# A helical minibinder against a beta-propeller surface

A binder that covers a protein surface displaces water from polar and nonpolar groups alike. Burying hydrocarbon helps, but each buried polar group needs a new partner. Here an 89-residue helical minibinder faces that problem on the strands and loops of a sequence from a six-bladed beta-propeller of Winogradskyella sp.

Target sequence: MKIKSKTIDLDYGQYTQPKIFYLNDKIYVAVTDLQTNKVYLFDSQTKPIPNFPVYGNSGIDLKTAKQKTHLEFVVKGDRNSVILYNIN

Starting binder: SNLLENGRFNFILAQLIAEALFLAQGDKKDLKKEVDEYKKKYKDMPKIQKFLDELDELSKGGEFTDEDKAKLYEIAQKYAELGEEEENN

All structures and binding changes described here are computed, not measured. Each mutant is made from, and compared with, the baseline, meaning the best design so far. Residues are the binder's unless assigned to the target. The starting binder cannot be placed reliably on the target.

## The terminal regions and helix 1

Under E84S, interaction with the target is predicted to be unaffected. Removing this charge from the C-terminal loop leaves the binder's position uncertain, and the baseline stays.

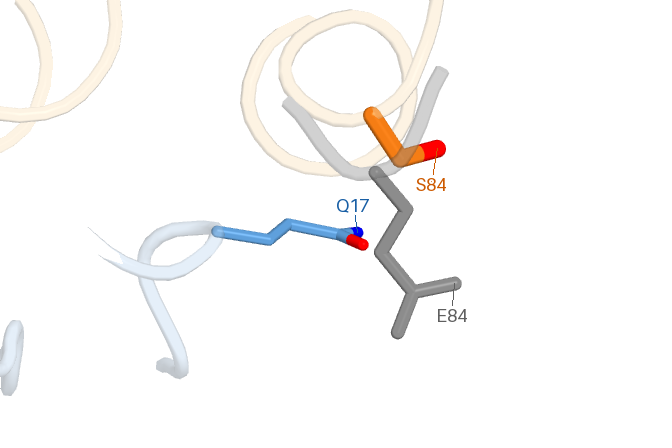
E84S near target Q17, with the old side chain gray, the new one orange and the target blue. Throughout, dashed lines are the polar contacts of just the one model drawn; only those that persist from model to model count as bonds in the text.

The mutant L4W, L13Q, A18E is predicted to bind more weakly than the baseline. It enlarges an N-terminal loop residue and makes two nonpolar positions in helix 1 polar. With no dependable model of either complex, the loss cannot be traced to a contact.

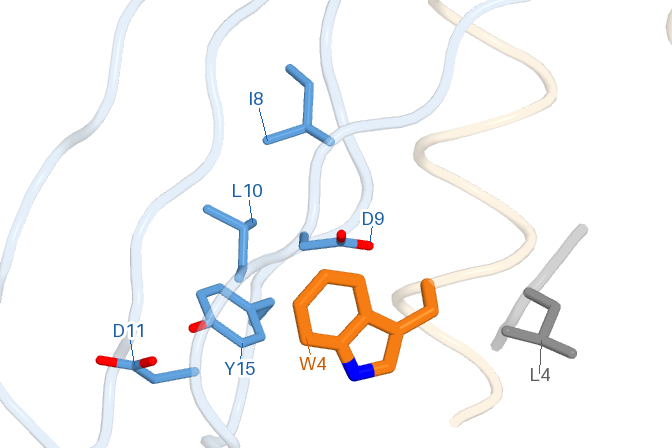
L4W with target I8, D9, L10, D11 and Y15, the old binder overlaid on the new pose.

With F22L and G61D, mutant and baseline are expected to bind about equally. Neither the smaller side chain in helix 1 nor the new loop charge settles the binder into place.

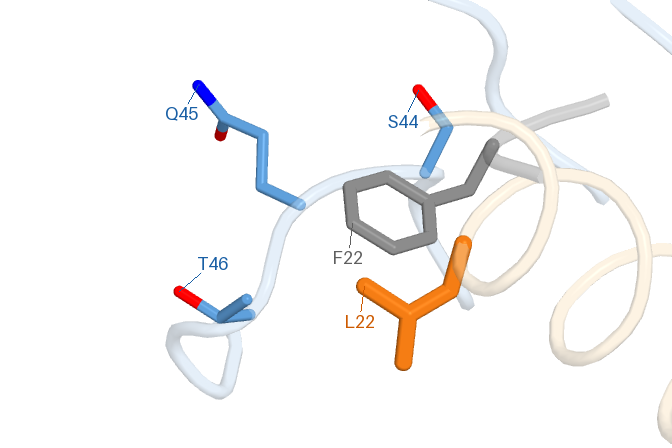
F22L beside target S44, Q45 and T46.

F22Q is likely to be neutral for binding. Position 22 thus accepts an amide as well, although the placement remains unresolved.

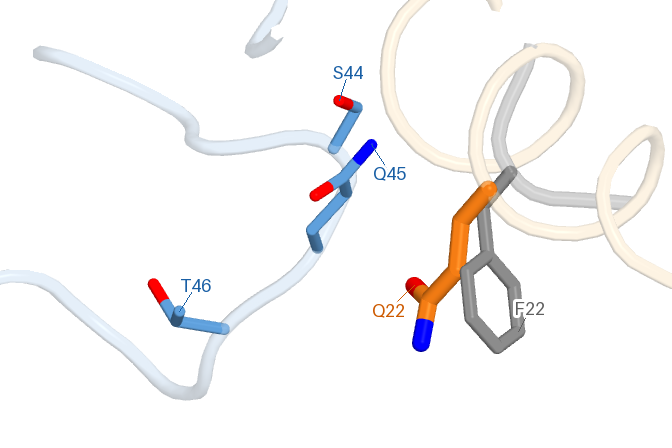
F22Q beside target S44, Q45 and T46.

Under L4S and A80K, the modelled interaction is disfavoured. A hydrophobic loop residue is lost and helix 4 gains a long, charged one, but no reliable contacts show which matters.

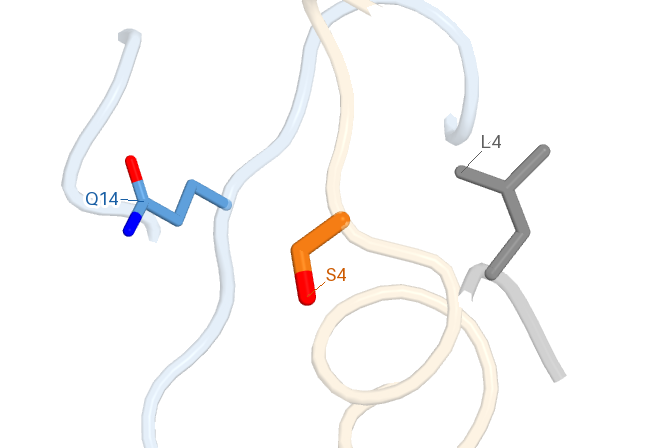
L4S near target Q14, the old binder overlaid on the new pose.

## Helix 1 and helix 4

N10Y with L13R is weaker than the baseline in the prediction. Both put larger side chains on helix 1, and the binding geometry is still undefined.

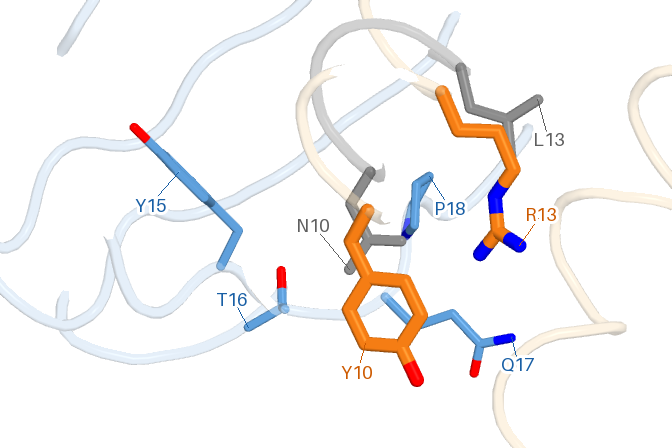
N10Y and L13R with target Y15, T16, Q17 and P18.

The mutant N10V, I17L, Q77W should bind much as the baseline does, by prediction. Extra hydrophobic surface on helices 1 and 4 brings no definite placement.

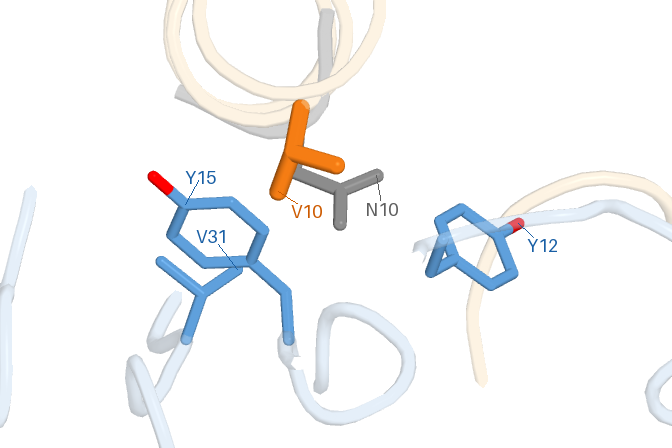
N10V with target Y12, Y15 and V31, the old binder overlaid on the new pose.

Together, L13H, I17Y and A80V are likely to be detrimental to binding, again without trustworthy contacts. Glutamine, arginine and histidine at position 13 have each appeared in a poorer mutant. This hints at a nonpolar preference, but none was tested alone. The starting binder remains the baseline.

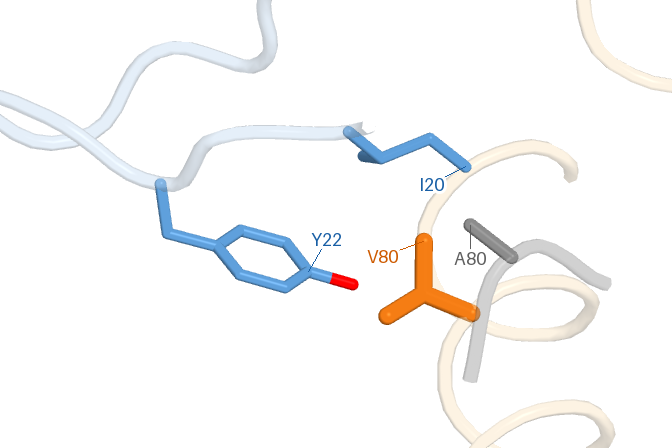
A80V with target I20 and Y22, the old binder overlaid on the new pose.

Under L21F, the predicted interaction is strongly favoured. The binder now takes a well-defined position, with F21 of helix 1 resting against I27 on a target strand. The ring offers a broader, more rigid face than leucine and plausibly anchors the helix on this aliphatic side chain. The mutation acts alone, so the gain is its own, and this mutant becomes the baseline.

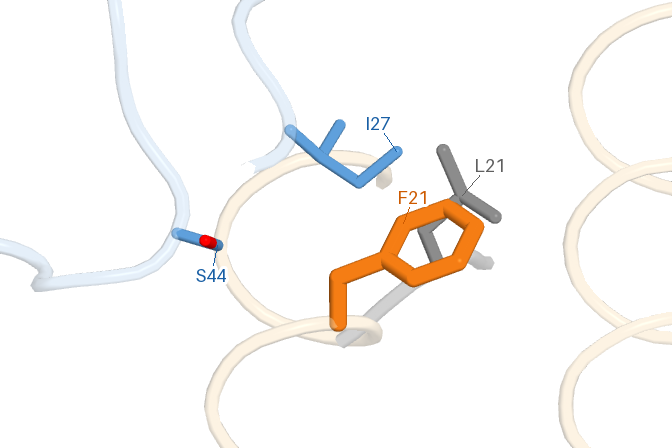
L21F with target I27 and S44.

F11M with E86K gives stronger predicted binding than the baseline. In helix 1, F11 lies against target Y15, Y40 and F42. M11 keeps these partners and also reaches target V31, perhaps because a flexible chain fits among the rings more easily than another ring does. In the C-terminal loop, K86 grazes target T16 and L34, where E86 has no lasting contact. The binder also shifts on the surface, so the credit cannot be divided. Both mutations are carried forward.

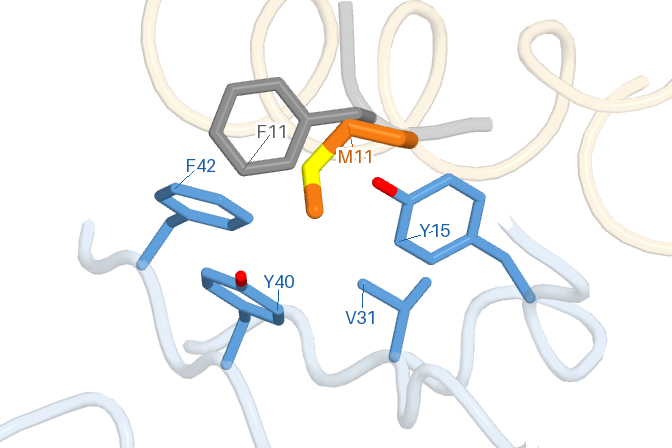
F11M among target Y15, V31, Y40 and F42.

With Q15G, the mutant is expected to bind more weakly than the baseline. Q15 in helix 1 lies against target F42, which glycine hardly reaches. Other contacts go too: M11 with target V31, A14 with target P18, and the hydrogen bond from the A80 backbone to target Q17. Lost packing and glycine's poor helix propensity may together loosen the interface. Q15 stays.

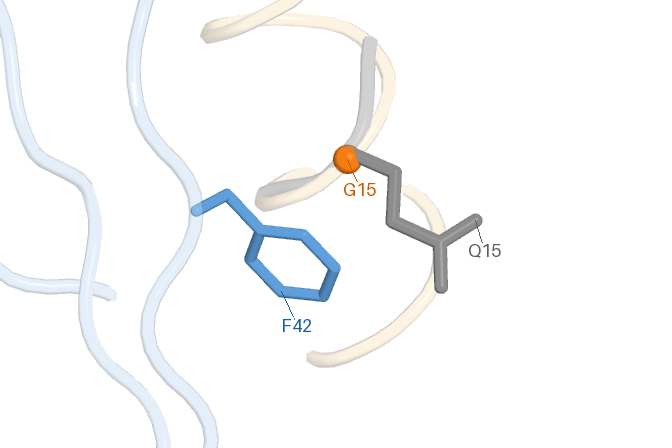
Q15G beside target F42.

N10S with Y73L is likely to be very detrimental to binding. N10 hydrogen-bonds to the backbone of target Y15 and T16, while the shorter serine keeps only the bond to T16. In helix 4, Y73 covers target I20 and I27, which leucine merely brushes. A14 also loses target P18. Either the polar or the nonpolar loss could explain the result, and neither mutation is kept.

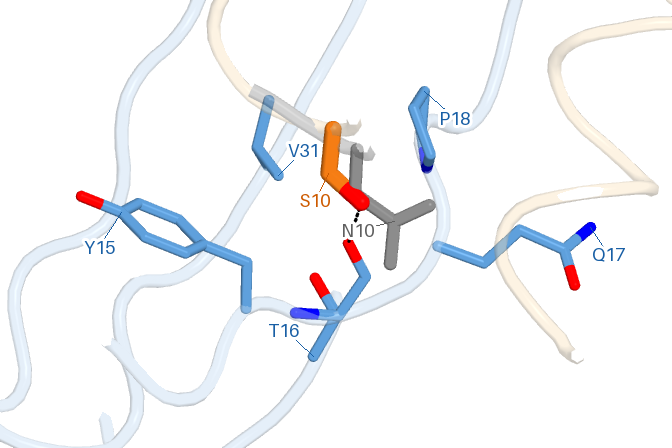
N10S with target Y15, T16, Q17, P18 and V31.

## Helices 1 and 2 and the N-terminal loop

Under L13V, K41F and Y42L, the computed interaction is favoured. V13 sits against target P18, which L13 only skims. In helix 2, neither K41 nor Y42 contacts the target consistently, whereas F41 packs against target L10 and L42 lightly touches it. R8 and I12 also close on that leucine, with R8 bonding to its backbone.

This new hydrophobic cluster plausibly outweighs the lost contacts of A14 with target P18 and A80 with target Q17. No single mutation can claim the gain, and all three enter the baseline.

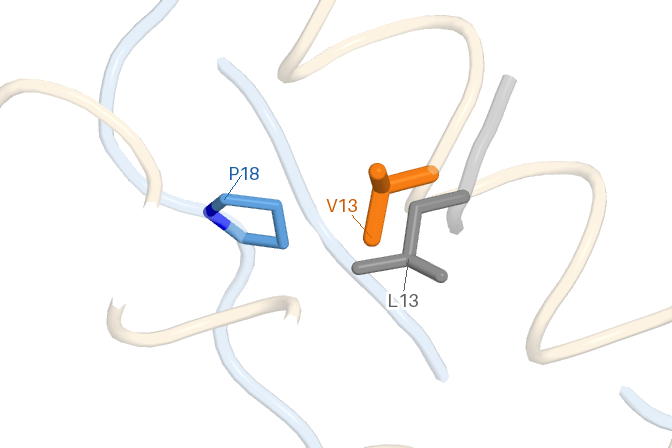
L13V against target P18.

N6Q is weaker than the baseline in the model. N6, in the N-terminal loop, only grazes target Y12, and Q6 makes no persistent contact. The larger changes lie elsewhere. G7 loses its backbone hydrogen bond with target G13, M11 loses target V31, and the E81 backbone releases target Q17. L4 and A14 gain packing against target G13 and P18, respectively. The effect seems indirect, perhaps through the loop's shape, and N6 stays.

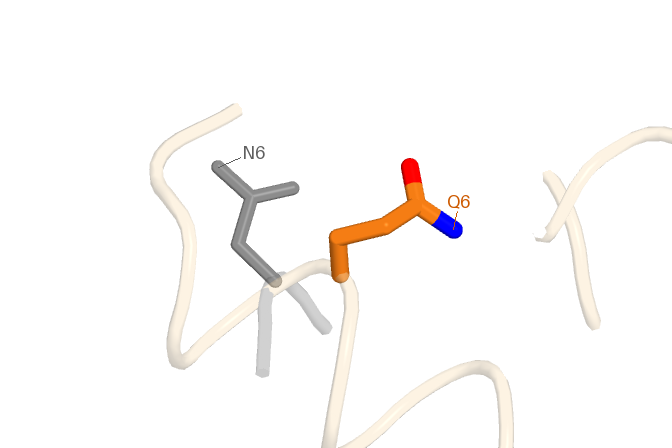
N6Q, the old binder overlaid on the new pose, with no target residue close enough to draw.

The mutant Q15E, A18G, E81V is predicted to bind far more weakly than the baseline. In the baseline, Q15 packs against target I8, D9 and F42 and hydrogen-bonds to the D9 backbone, while A18 also rests on target F42. In the mutant the binder shifts. E15 meets target I3 instead, and G18 only skims target V29, D43 and S44.

Glutamate lacks glutamine's hydrogen-bond donor and may be repelled by target D9, while glycine removes a packing methyl group. In helix 4, V81 gains backbone bonds with target P18 and I20, but the G7 bond to target G13 breaks. The causes cannot be separated, and the baseline is unchanged.

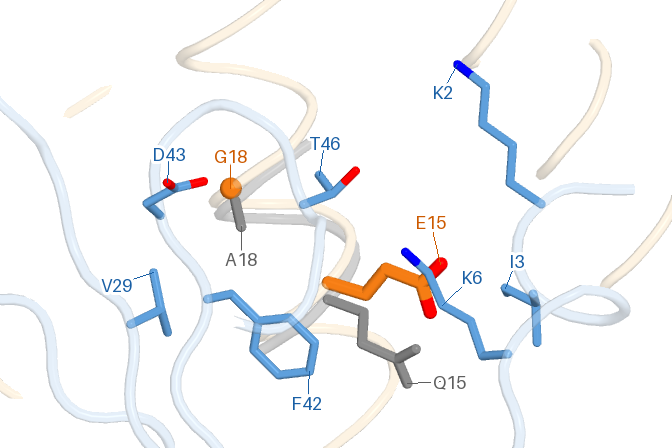
Q15E and A18G with target K2, I3, K6, V29, F42, D43 and T46.

F22N with D30E is likely to be neutral for binding. F22 lies along the polar target loop S44, Q45 and T46. N22 gives up T46 but hydrogen-bonds to the S44 backbone, while Q25 loses its own bond there, in what may be an even exchange. Position 30, in helix 2, stays clear of the target. Neither mutation is adopted.

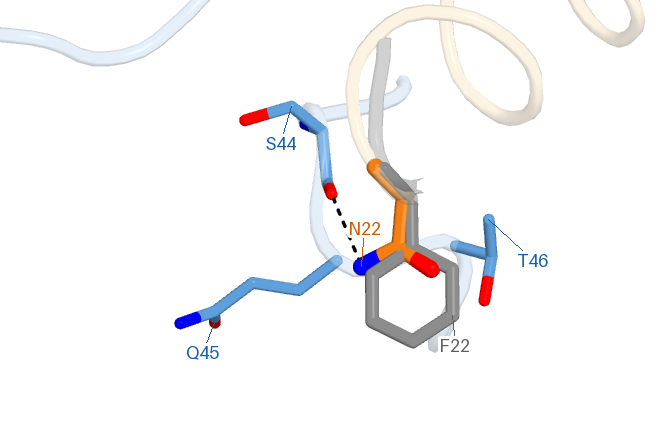
F22N beside target S44, Q45 and T46.

Under R8E, the predicted interaction is disfavoured. R8, in the N-terminal loop, packs against target L10 and Y12 and bonds to the L10 backbone. E8 instead touches target L10 and D11 and bonds to the Y12 backbone. Q15 loses its packing on target D9, and K86 leaves target Y15 and T16. A negative charge near target D9 and D11 is a plausible cause, although R8 shows no salt bridge to either. R8 is retained.

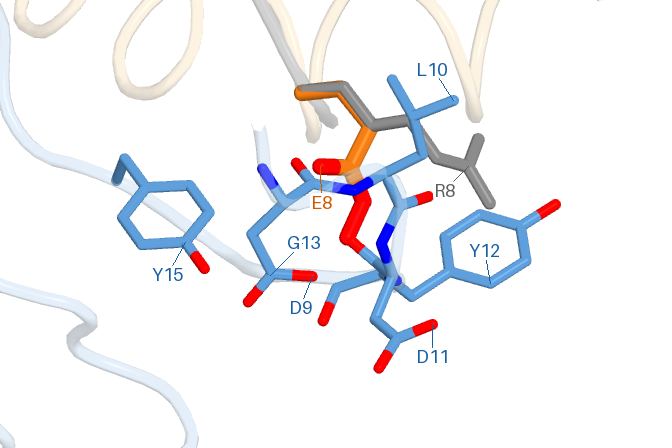
R8E with target D9, L10, D11, Y12, G13 and Y15.

N6Y is about equivalent to the baseline in predicted binding, and is not adopted. Tyrosine grazes target Y12 just as asparagine does, so bulk alone cannot account for the N6Q result.

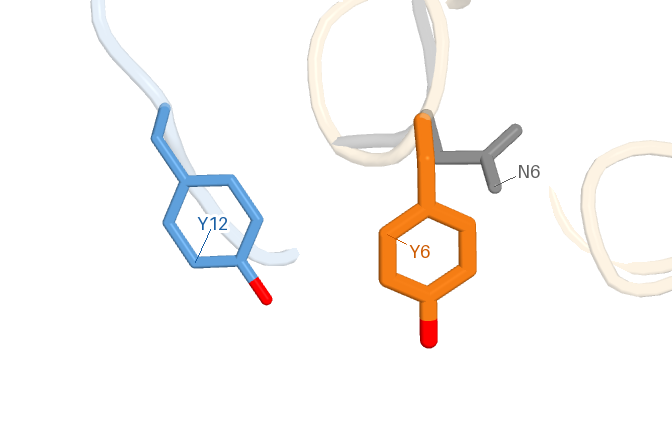
N6Y near target Y12.

## The whole interface

The best design carries F11M, L13V, L21F, K41F, Y42L and E86K. It has a confidently modelled interface and is predicted to bind far better than the starting binder.

Final binder: SNLLENGRFNMIVAQLIAEAFFLAQGDKKDLKKEVDEYKKFLKDMPKIQKFLDELDELSKGGEFTDEDKAKLYEIAQKYAELGEEKENN

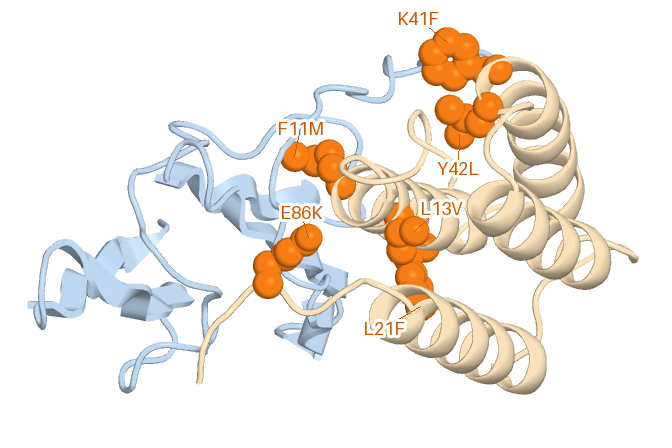
The final complex, with the target pale blue, the binder pale orange and the side chains that differ from the start as orange spheres.

The predictions favour a nonpolar helix face laid across the target's strands. The clearest preference is phenylalanine at position 21, against target I27, with I17 and Y73 covering neighbouring target I20. Evidence from combined mutations supports flexible M11 among target Y15, V31, Y40 and F42, compact V13 on target P18, and hydrophobic F41 joining I12 around target L10. Small A14 and A18 lie against target F42.

Along the target's loops, the models favour hydrogen bonds to the backbone: R8 to target L10, N10 to target Y15 and T16, Q15 to target D9, and G7 to target G13. Position 22, facing a polar loop, is tolerant.

The predictions argue against glycine at 15, glutamate at 8 and glutamine at 6. Less certainly, because these changes were never isolated, they discourage glutamate at 15, glycine at 18, large polar residues at 13, and shorter side chains at 10 and 73.